The target is a CdiI immunity protein domain-containing protein from Pantoea.

Target sequence: MQKFHFLDQLIFGYFNQDADIINDGEDTIEGIVRLFKKSAPDWMLNDLVEEVDDFISAYDGNVEKEFRKRYGFDFAPELWETTAHEFLMTVRQISSEK

Starting antibody Fv, each chain numbered sequentially: VH: QVQLVQSGAEVKKPGSSVKVSCKASGGSLGNSYISWVRQAPGQGLEWMGWININYGDTNYAQKFQGRVIITADESSNTAYMELNSLKSEDTAVYYCAKNDLTQRGRGGWSYSGYFNIWGQGTMVTVSS VL: DIVLTQTPLSLPVSLGDQASISCRSSQSLLDFFGNNYLHWYLQKPGQSPKLLIYKVSNRASGVPDRFSGSGSGTDFTLKISRVEAEDLGVYFCSQRDYYAQFTFGAGTKLELK

Modelled complex:
Amino acid sequence: MQKFHFLDQLIFGYFNQDADIINDGEDTIEGIVRLFKKSAPDWMLNDLVEEVDDFISAYDGNVEKEFRKRYGFDFAPELWETTAHEFLMTVRQISSEK
Amino acid sequence: QVQLVQSGAEVKKPGSSVKVSCKASGGSLGNSYISWVRQAPGQGLEWMGWININYGDTNYAQKFQGRVIITADESSNTAYMELNSLKSEDTAVYYCAKNDLTQRGRGGWSYSGYFNIWGQGTMVTVSS
Amino acid sequence: DIVLTQTPLSLPVSLGDQASISCRSSQSLLDFFGNNYLHWYLQKPGQSPKLLIYKVSNRASGVPDRFSGSGSGTDFTLKISRVEAEDLGVYFCSQRDYYAQFTFGAGTKLELK
């Protein structure tokens, strides 16, 4: 059973170095997340928000380390001048509303 | 370009441990993942684990969990792999390998899912 | 664990032949967005592996255009249009999964008849 299924798809698919079809001129975290949002139905975005909340809750006190362990090859927040927590909150915000 | 230079061949007895070093030259190991991959004589490649150089986080293949310890010393630009409780089937060439860091447009960087730079290999022979 | 199965394990050729090497994955490597994270390495005798093809079909820097890769999902192929002496060695496919675990195929030895 996959935990964080849609968060995985966002990060592995949209932040991978060679994700040609979604790199359509977007080179910021916010821009890339908005591209994902455009392709996702509301139910998927709602599930993604729950996954973000679950990730933060599950790894309270260790979010940066556990995020890096799972996603660090595709997305290293420090190389984007941000943190895993800030990234997750951005994903949550954009996915929650227009 | 970074080159990875490994320590020399070792002959070990069963039950002992080995620690192989992997030193970067021509650049820094900073912002790197270093993996260890082994190859028994006449056999294929077997991934053992990686280390995130900046943070020291590790991930090990299940087969080696509990026997392998991967470490790094960023100040000496060197990664290490220690394999404990050696058996004859651990006889192999041990490679260190680095994932490429590539720019994603203008906004950031990510690591490849492939190894673009490999050390020369270190033969470890386990025999009584 | 994702298992990569290569066929053949040994491929004897004459120089100038076309060669074809298969890699089959136990699970689809196709992600939600249509990407496949399957890579090929060449290990020449006495040398470390070197990256040859990444993401199915992209040649690494300095790799001649006689090498091509194709496939999707579970079935992938590496082709050499005209084998040269420097192409001899062992070819490995590889992948990285969602858990940042890496696996390799067992290898295909390209050798002279």
């Amino acid at each position: 059973m996959q935990k964080f299924h849609f968060l995985d798809q966002l990060i592995f698919g949209y932040f991978n170095q060679d994700a040609d079809i979604i790199n359509d001129g977007e080179d910021t975290i916010e821009g890339i997340v908005r591209l994902f949002k455009k392709s996702a139905p509301d139910w998927m975005l709602n599930d993604l928000v729950e996954e973000v909340d679950d990730f933060i809750s599950a790894y309270d006190g260790n979010v940066e380390k556990e995020f890096r362990k799972r996603y660090g090859f595709d997305f290293a927040p420090e190389l984007w001048e941000t943190t895993a927590h800030e990234f997750l909150m951005t994903v949550r915000q954009i996915s929650s509303e227009k | 370009q970074v080159q990875l230079v490994q320590s020399g061949a070792e002959v070990k007895k069963p039950g002992s441990s080995v620690k192989v070093s992997c030193k970067a030259s021509g650049g820094s190991l900073g912002n790197s993942y270093i993996s260890w991959v082994r190859q028994a004589p006449g056999q294929g490649l077997e991934w053992m684990g990686w280390i995130n150089i900046n943070y020291g986080d590790t991930n090990y293949a299940q087969k080696f969990q509990g026997r392998v310890i991967i470490t790094a010393d960023e100040s000496s630009n060197t990664a290490y792999m220690e394999l404990n409780s050696l058996k004859s089937e651990d006889t192999a060439v041990y490679y260190c390998a680095k994932n490429d860091l590539t720019q994603r447009g203008r906004g950031g960087w990510s690591y490849s899912g492939y190894f673009n730079i490999w050390g020369q290999g270190t033969m470890v022979t386990v025999s009584s | 664990d994702i298992v990569l199965t290569q066929t053949p394990l040994s491929l004897p050729v004459s120089l100038g032949d076309q060669a074809s090497i298969s890699c089959r994955s136990s699970q689809s490597l196709l992600d939600f967005f249509g990407n496949n994270y399957l890579h090929w390495y060449l290990q020449k005798p006495g040398q470390s592996p070197k990256l040859l093809i990444y993401k199915v079909s992209n040649r690494a820097s300095g790799v001649p255009d006689r090498f091509s890769g194709s496939g999707s999902g579970t079935d992938f192929t590496l082709k050499i249009s005209r084998v040269e002496a420097e192409d001899l060695g062992v070819y490995f496919c590889s992948q990285r999964d969602y858990y940042a675990q890496f696996t390799f195929g067992a290898g295909t030895k390209l050798e002279l008849k």

All structures and outcomes here are computed rather than measured, with each effect judged by comparing scores of predicted interfaces.

The first mutant combines heavy-chain Y to L at position 33, G to W at position 108 and S to H at position 110 with light-chain Y to H at position 99. It is inferior by the score to the starting design, which remains the current lead. Originally, heavy-chain Y33 rests on target G72 and F73, heavy-chain S110 hydrogen-bonds to the target Q17 backbone, and light-chain Y99 to target Q2. The mutant cannot be placed reliably on the target, so contacts cannot explain the decline.

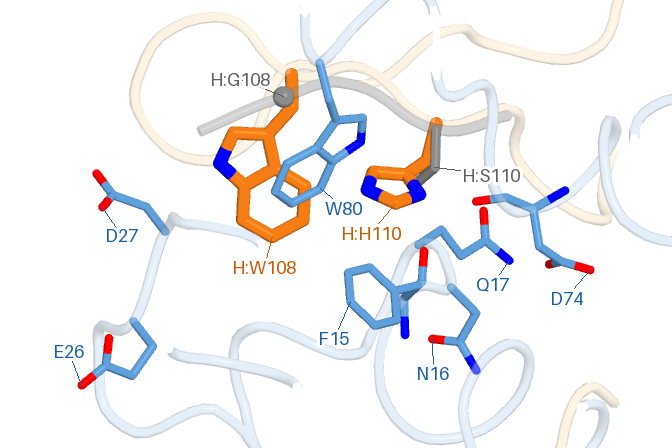
Heavy-chain S to H at position 110 and G to W at position 108 near target F15, Q17, D27 and W80, with old side chains gray, new ones orange and target residues blue. Dashes in these pictures mark polar contacts in a single prediction; the text follows the consensus of the predictions, so the two can differ.

Heavy-chain G to K at position 108 leaves the score about level. Glycine only grazes target L79 and W80, whereas lysine lies against W80. However, heavy-chain R104 loses its hydrogen bonds to the target Y14 and F15 backbones, possibly cancelling the gain. The replacement is not kept.

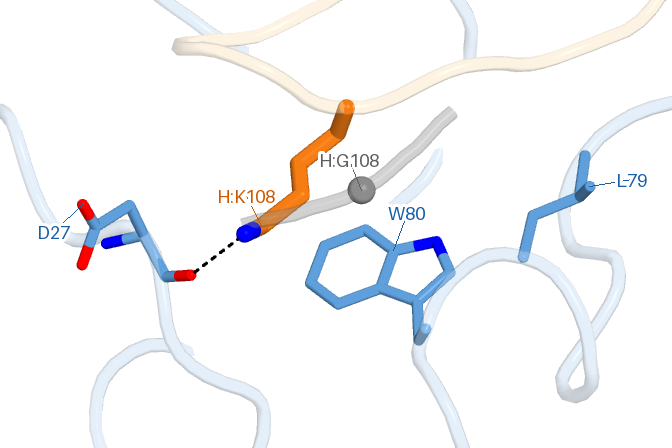
Heavy-chain G to K at position 108, with target D27, L79 and W80.

With light-chain Y to T at position 37, the score is comparable and the current lead stands. Tyrosine hydrogen-bonds to the target F12 backbone and the shorter threonine makes no lasting contact, so that bond appears dispensable here.

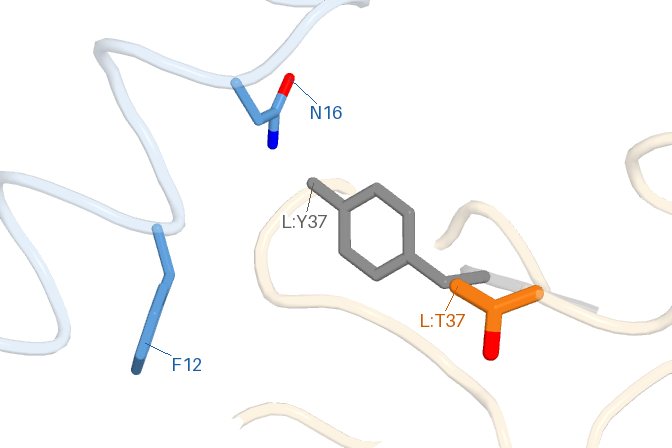
Light-chain Y to T at position 37, with target F12 and N16.

Heavy-chain N to F at position 31 also scores on a par with the current lead and is set aside. The ring turns a glancing contact with target L79 into packing, and light-chain Y37 gains a hydrogen bond to target N16, without evident benefit.

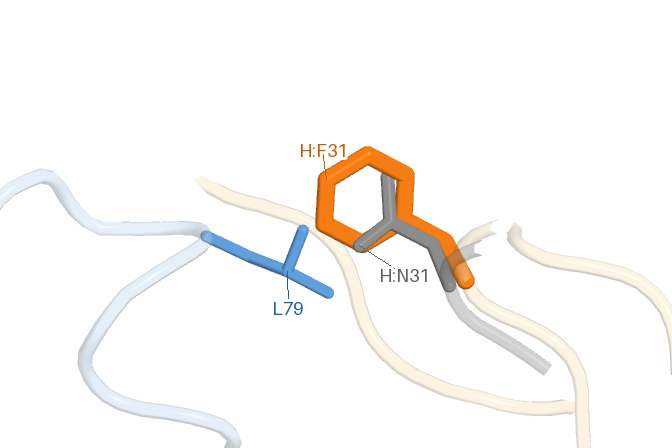
Heavy-chain N to F at position 31, beside target L79.

The score barely moves for light-chain F to Y at position 32, which is not retained. This CDR-L1 ring exchanges target Q9 for M44 as its packing partner, apparently an even trade.

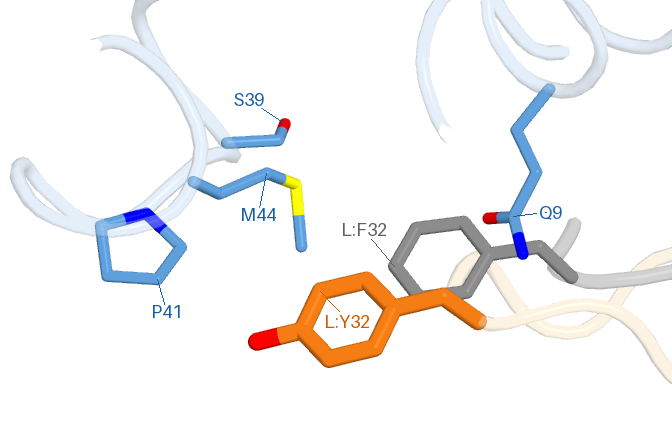
Light-chain F to Y at position 32, with target Q9, S39, P41 and M44.

Heavy-chain S to N at position 110 is superior by the score and becomes the current lead. Serine hydrogen-bonds to the target Q17 backbone and touches D74. Asparagine instead bonds to the target F15 backbone and to W80 while resting on Q17. Its longer amide side chain can both donate and accept hydrogen bonds, which probably helps it bridge these residues. Elsewhere in CDR-H3, the R106 backbone gains a bond to target D27, and Y111 gives up a backbone bond to target F73 but gains contact with A76.

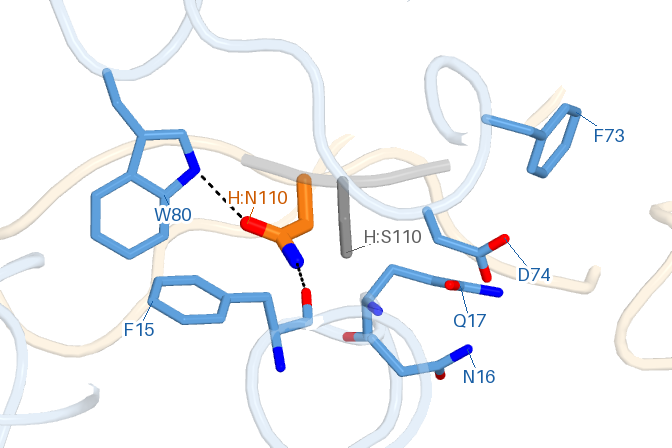
Heavy-chain S to N at position 110, with target F15, Q17, D74 and W80.

On this background, heavy-chain G to K at position 108 is inferior by the score and is dropped. Lysine again meets target W80, but the backbone bond from heavy-chain R106 to target D27 disappears. Glycine's flexibility may help this version of the loop reach D27.

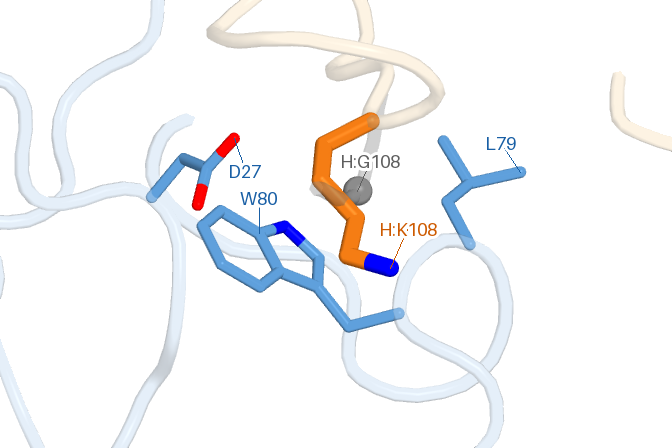
Heavy-chain G to K at position 108, near target D27, L79 and W80.

Pairing heavy-chain G to K at position 108 with light-chain Y to R at position 37 gives an inferior score, and neither is kept. The bond to target D27 is lost again, and arginine does not reproduce the tyrosine's packing and hydrogen bond with target N16. Light-chain D31 also approaches target D18, a potentially repulsive pair of acids.

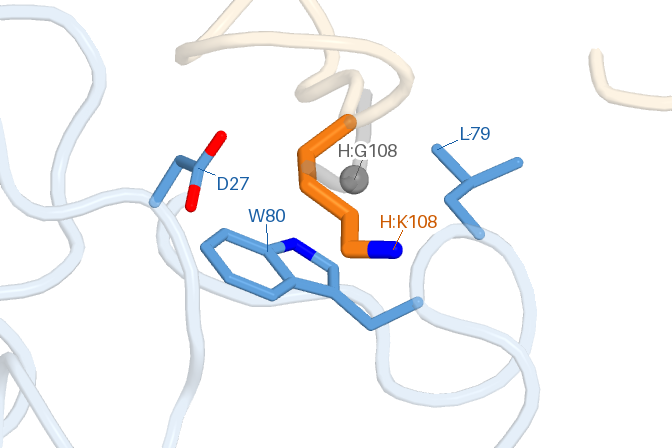
Heavy-chain G to K at position 108, alongside target D27, L79 and W80.

A mutant with heavy-chain N to K at position 110 and Y to F at position 114 is inferior to the current lead and is discarded. Lysine preserves the hydrogen bond to the target F15 backbone but not the one to W80, while phenylalanine only skims target D18. Bonds to target D27 and N16 vanish elsewhere. A disturbed polar network is plausible, though the two replacements cannot be separated.

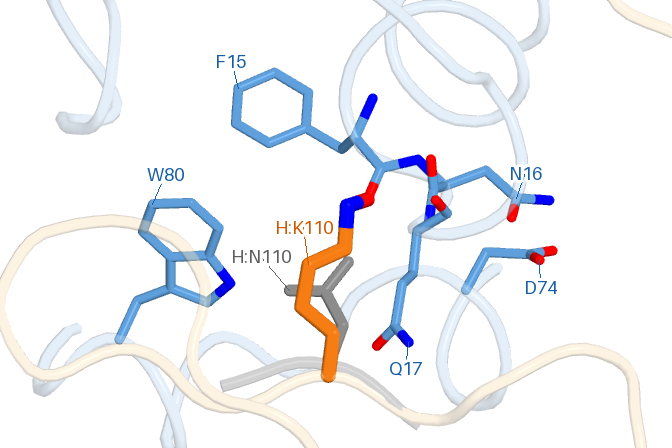
Heavy-chain N to K at position 110, with target F15, N16, Q17 and W80.

Light-chain Y to R at position 98 proves superior by the score and is carried forward. Tyrosine sits against target F12, whereas arginine only brushes D8 and F12, so the contacts do not explain the gain. A positive charge may simply suit this acidic target.

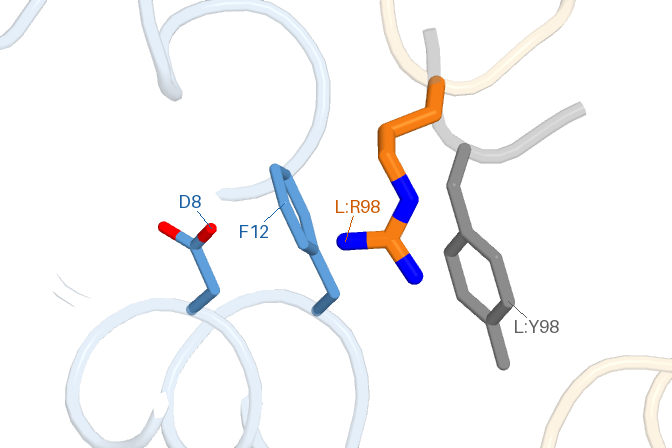
Light-chain Y to R at position 98, with target D8 and F12.

Heavy-chain W to Y at position 109 is roughly equivalent by the score, and tryptophan stays. Both rings lean on target L79, and both residues hydrogen-bond through their backbone to target L79 and W80, suggesting that either aromatic serves.

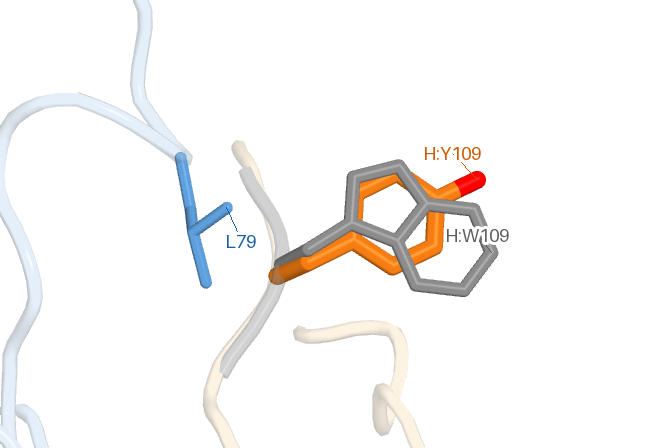
Heavy-chain W to Y at position 109, beside target L79.

The next mutant carries heavy-chain R to E at position 104, G to T at position 107 and Y to S at position 111, plus light-chain R to K at position 98. It is far inferior by the score and is rejected. Heavy-chain R104 forms a salt bridge with target D20 and lies against A19, I32 and W80; glutamate, perhaps repelled by D20, holds none of these. Serine gives up the tyrosine's packing against target F73, A76 and L79. Threonine reaches target L79 and lysine bonds to target Q2, but the antibody shifts and heavy-chain W109 loses its hold on L79.

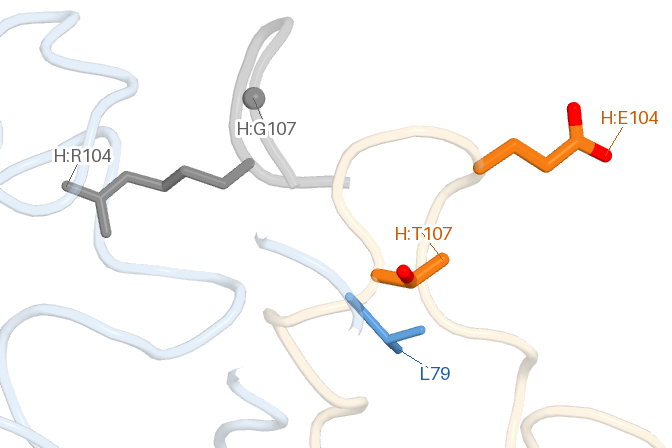
Heavy-chain R to E at position 104 and G to T at position 107 near target L79, with the old binder overlaid on the new pose.

Heavy-chain Y to S at position 55, N to D at position 110 and S to G at position 112 are combined with light-chain Y to I at position 37. The score is greatly inferior, so the current lead stands. The replacements remove the heavy-chain ring lying on target R68 and E78 and the light-chain ring on target Q17. Aspartate also lacks the amide donor that can bond to the target F15 backbone. Any of these may matter, but no reliable pose emerges to show which.

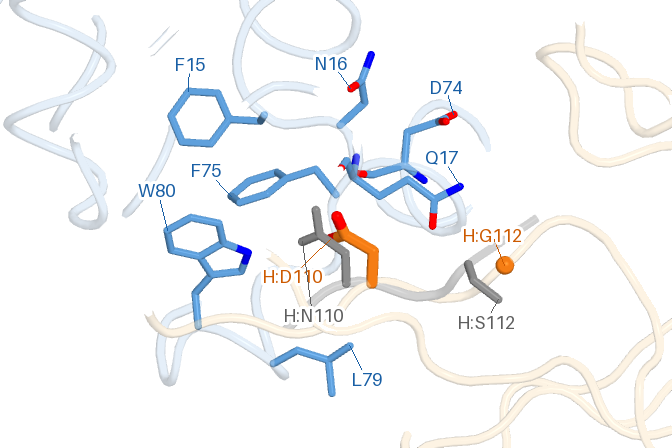
Heavy-chain N to D at position 110 and S to G at position 112, with target F15, Q17, D74 and W80.

By the score, heavy-chain G to R at position 108 is inferior, and it is not adopted. Like lysine, arginine contacts target W80. Backbone bonds from heavy-chain R106 to target D27 and from heavy-chain W109 to target L79 are lost, which probably outweighs the added packing.

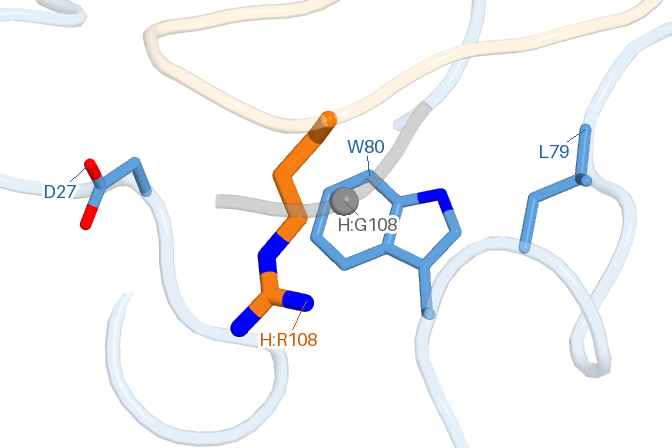
Heavy-chain G to R at position 108, with target D27, L79 and W80.

Another mutant makes heavy-chain replacements of W to Y at position 50, N to H at position 54, L to S at position 101 and Y to H at position 111. It is far inferior by the score and is discarded. Heavy-chain Y50 still meets target F73, and positions 54 and 101 have only marginal contacts to lose. Heavy-chain H111, however, no longer covers target F73, A76 and L79, and the antibody moves. Both mutants that replace this tyrosine fare badly, suggesting that it anchors the hydrophobic patch, although neither isolates it.

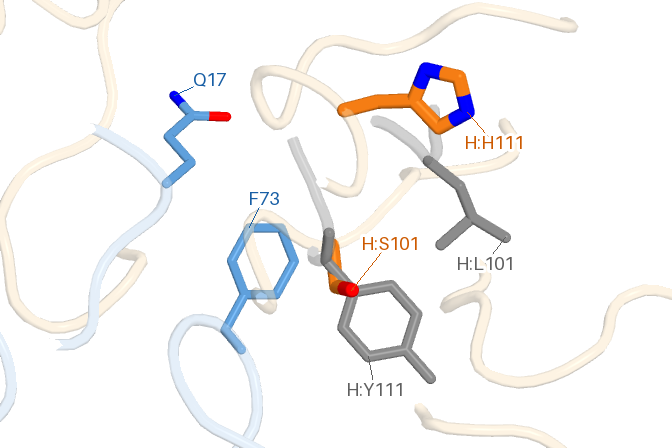
Heavy-chain Y to H at position 111 and L to S at position 101 near target Q17 and F73, with the old binder overlaid on the new pose.

Heavy-chain T to I at position 102 and G to D at position 113, together with light-chain Y to R at position 99 and A to P at position 100, yield a superior score. All four enter the current lead. Where glycine only grazes target Q17, aspartate hydrogen-bonds to it through both backbone and side chain, and also touches target F73. The other three make little direct contact, but light-chain R98 gains a salt bridge with target D74. These polar gains may outweigh lost bonds to target Y14 and W80, though no single replacement can be credited.

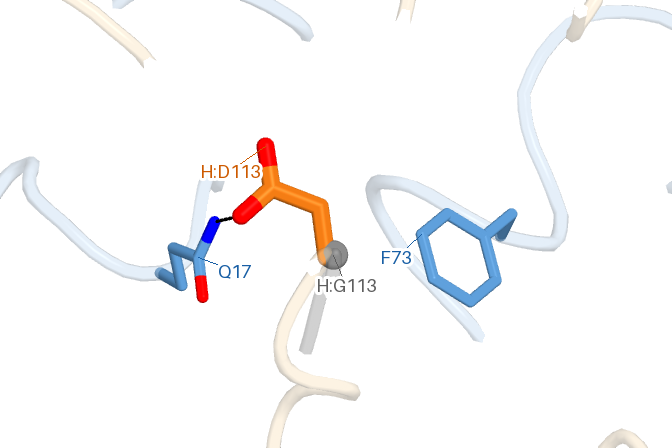
Heavy-chain G to D at position 113, with target Q17 and F73.

Heavy-chain R to V at position 104 with G to K at position 108 is superior by the score, and both are kept. Valine trades the arginine's salt bridge to target D20 and bond to the N16 backbone for compact packing against Q17, A19 and W80. Lysine again rests on target W80, but here the bond from heavy-chain R106 to target D27 survives, and heavy-chain N110 regains its bond to W80. Removing a bulky positive neighbor may let the loop accommodate lysine, or valine may supply the whole gain.

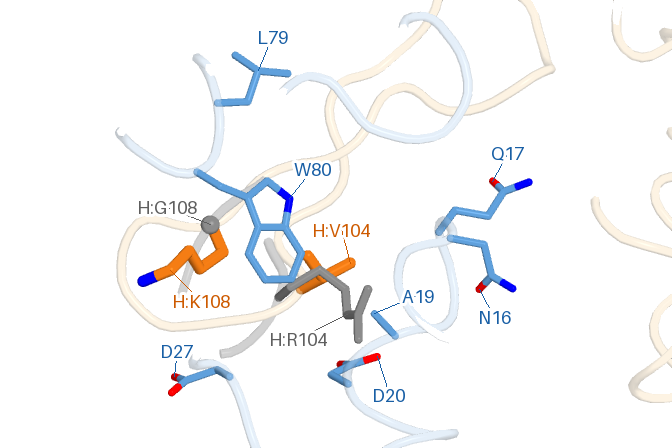
Heavy-chain R to V at position 104 and G to K at position 108, with target Q17, A19, D20, D27 and W80.

This mutant is the best design overall, far superior by the score to the start, with a confidently predicted interface. It carries heavy-chain I102, V104, K108, N110 and D113 and light-chain R98, R99 and P100.

Final sequence: VH: QVQLVQSGAEVKKPGSSVKVSCKASGGSLGNSYISWVRQAPGQGLEWMGWININYGDTNYAQKFQGRVIITADESSNTAYMELNSLKSEDTAVYYCAKNDLIQVGRGKWNYSDYFNIWGQGTMVTVSS VL: DIVLTQTPLSLPVSLGDQASISCRSSQSLLDFFGNNYLHWYLQKPGQSPKLLIYKVSNRASGVPDRFSGSGSGTDFTLKISRVEAEDLGVYFCSQRDRRPQFTFGAGTKLELK

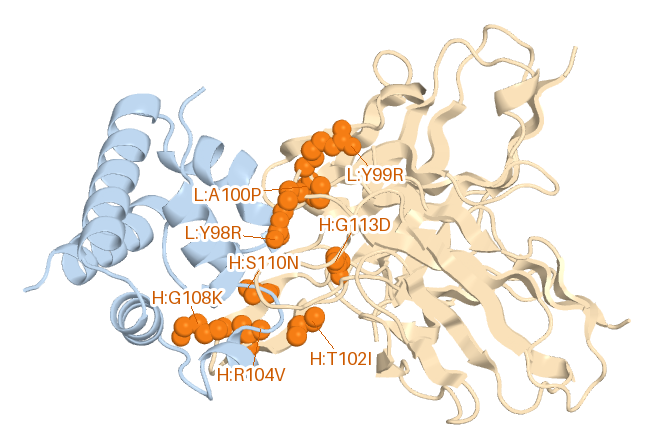
The final complex, with the target pale blue, the binder pale orange and side chains that differ from the start as orange spheres.

The predictions favor a binder that covers target F73 and L79 with aromatic rings, notably heavy-chain Y111 and either W or Y at heavy-chain 109, supported by heavy-chain Y33 and light-chain F102. Around target F15 to Q17 and W80, they favor a neutral amide at heavy-chain 110 and, on evidence from combined replacements only, a hydrogen-bond acceptor at 113 and a small hydrophobic side chain at 104. Arginine is preferred to tyrosine at light-chain 98, where it ultimately joins light-chain R96 at target D74. Further modelled salt bridges link light-chain K55, heavy-chain R106 and heavy-chain D57 to target D18, D27 and R68, respectively.

The predictions argue against a long basic residue at heavy-chain 108 while R104 remains, and against changes that detach the CDR-H3 backbone from target D27 or L79. Less certainly, since these occur only in combination, they disfavor losing the tyrosine at heavy-chain 111, an acid at heavy-chain 104 and either charge at heavy-chain 110.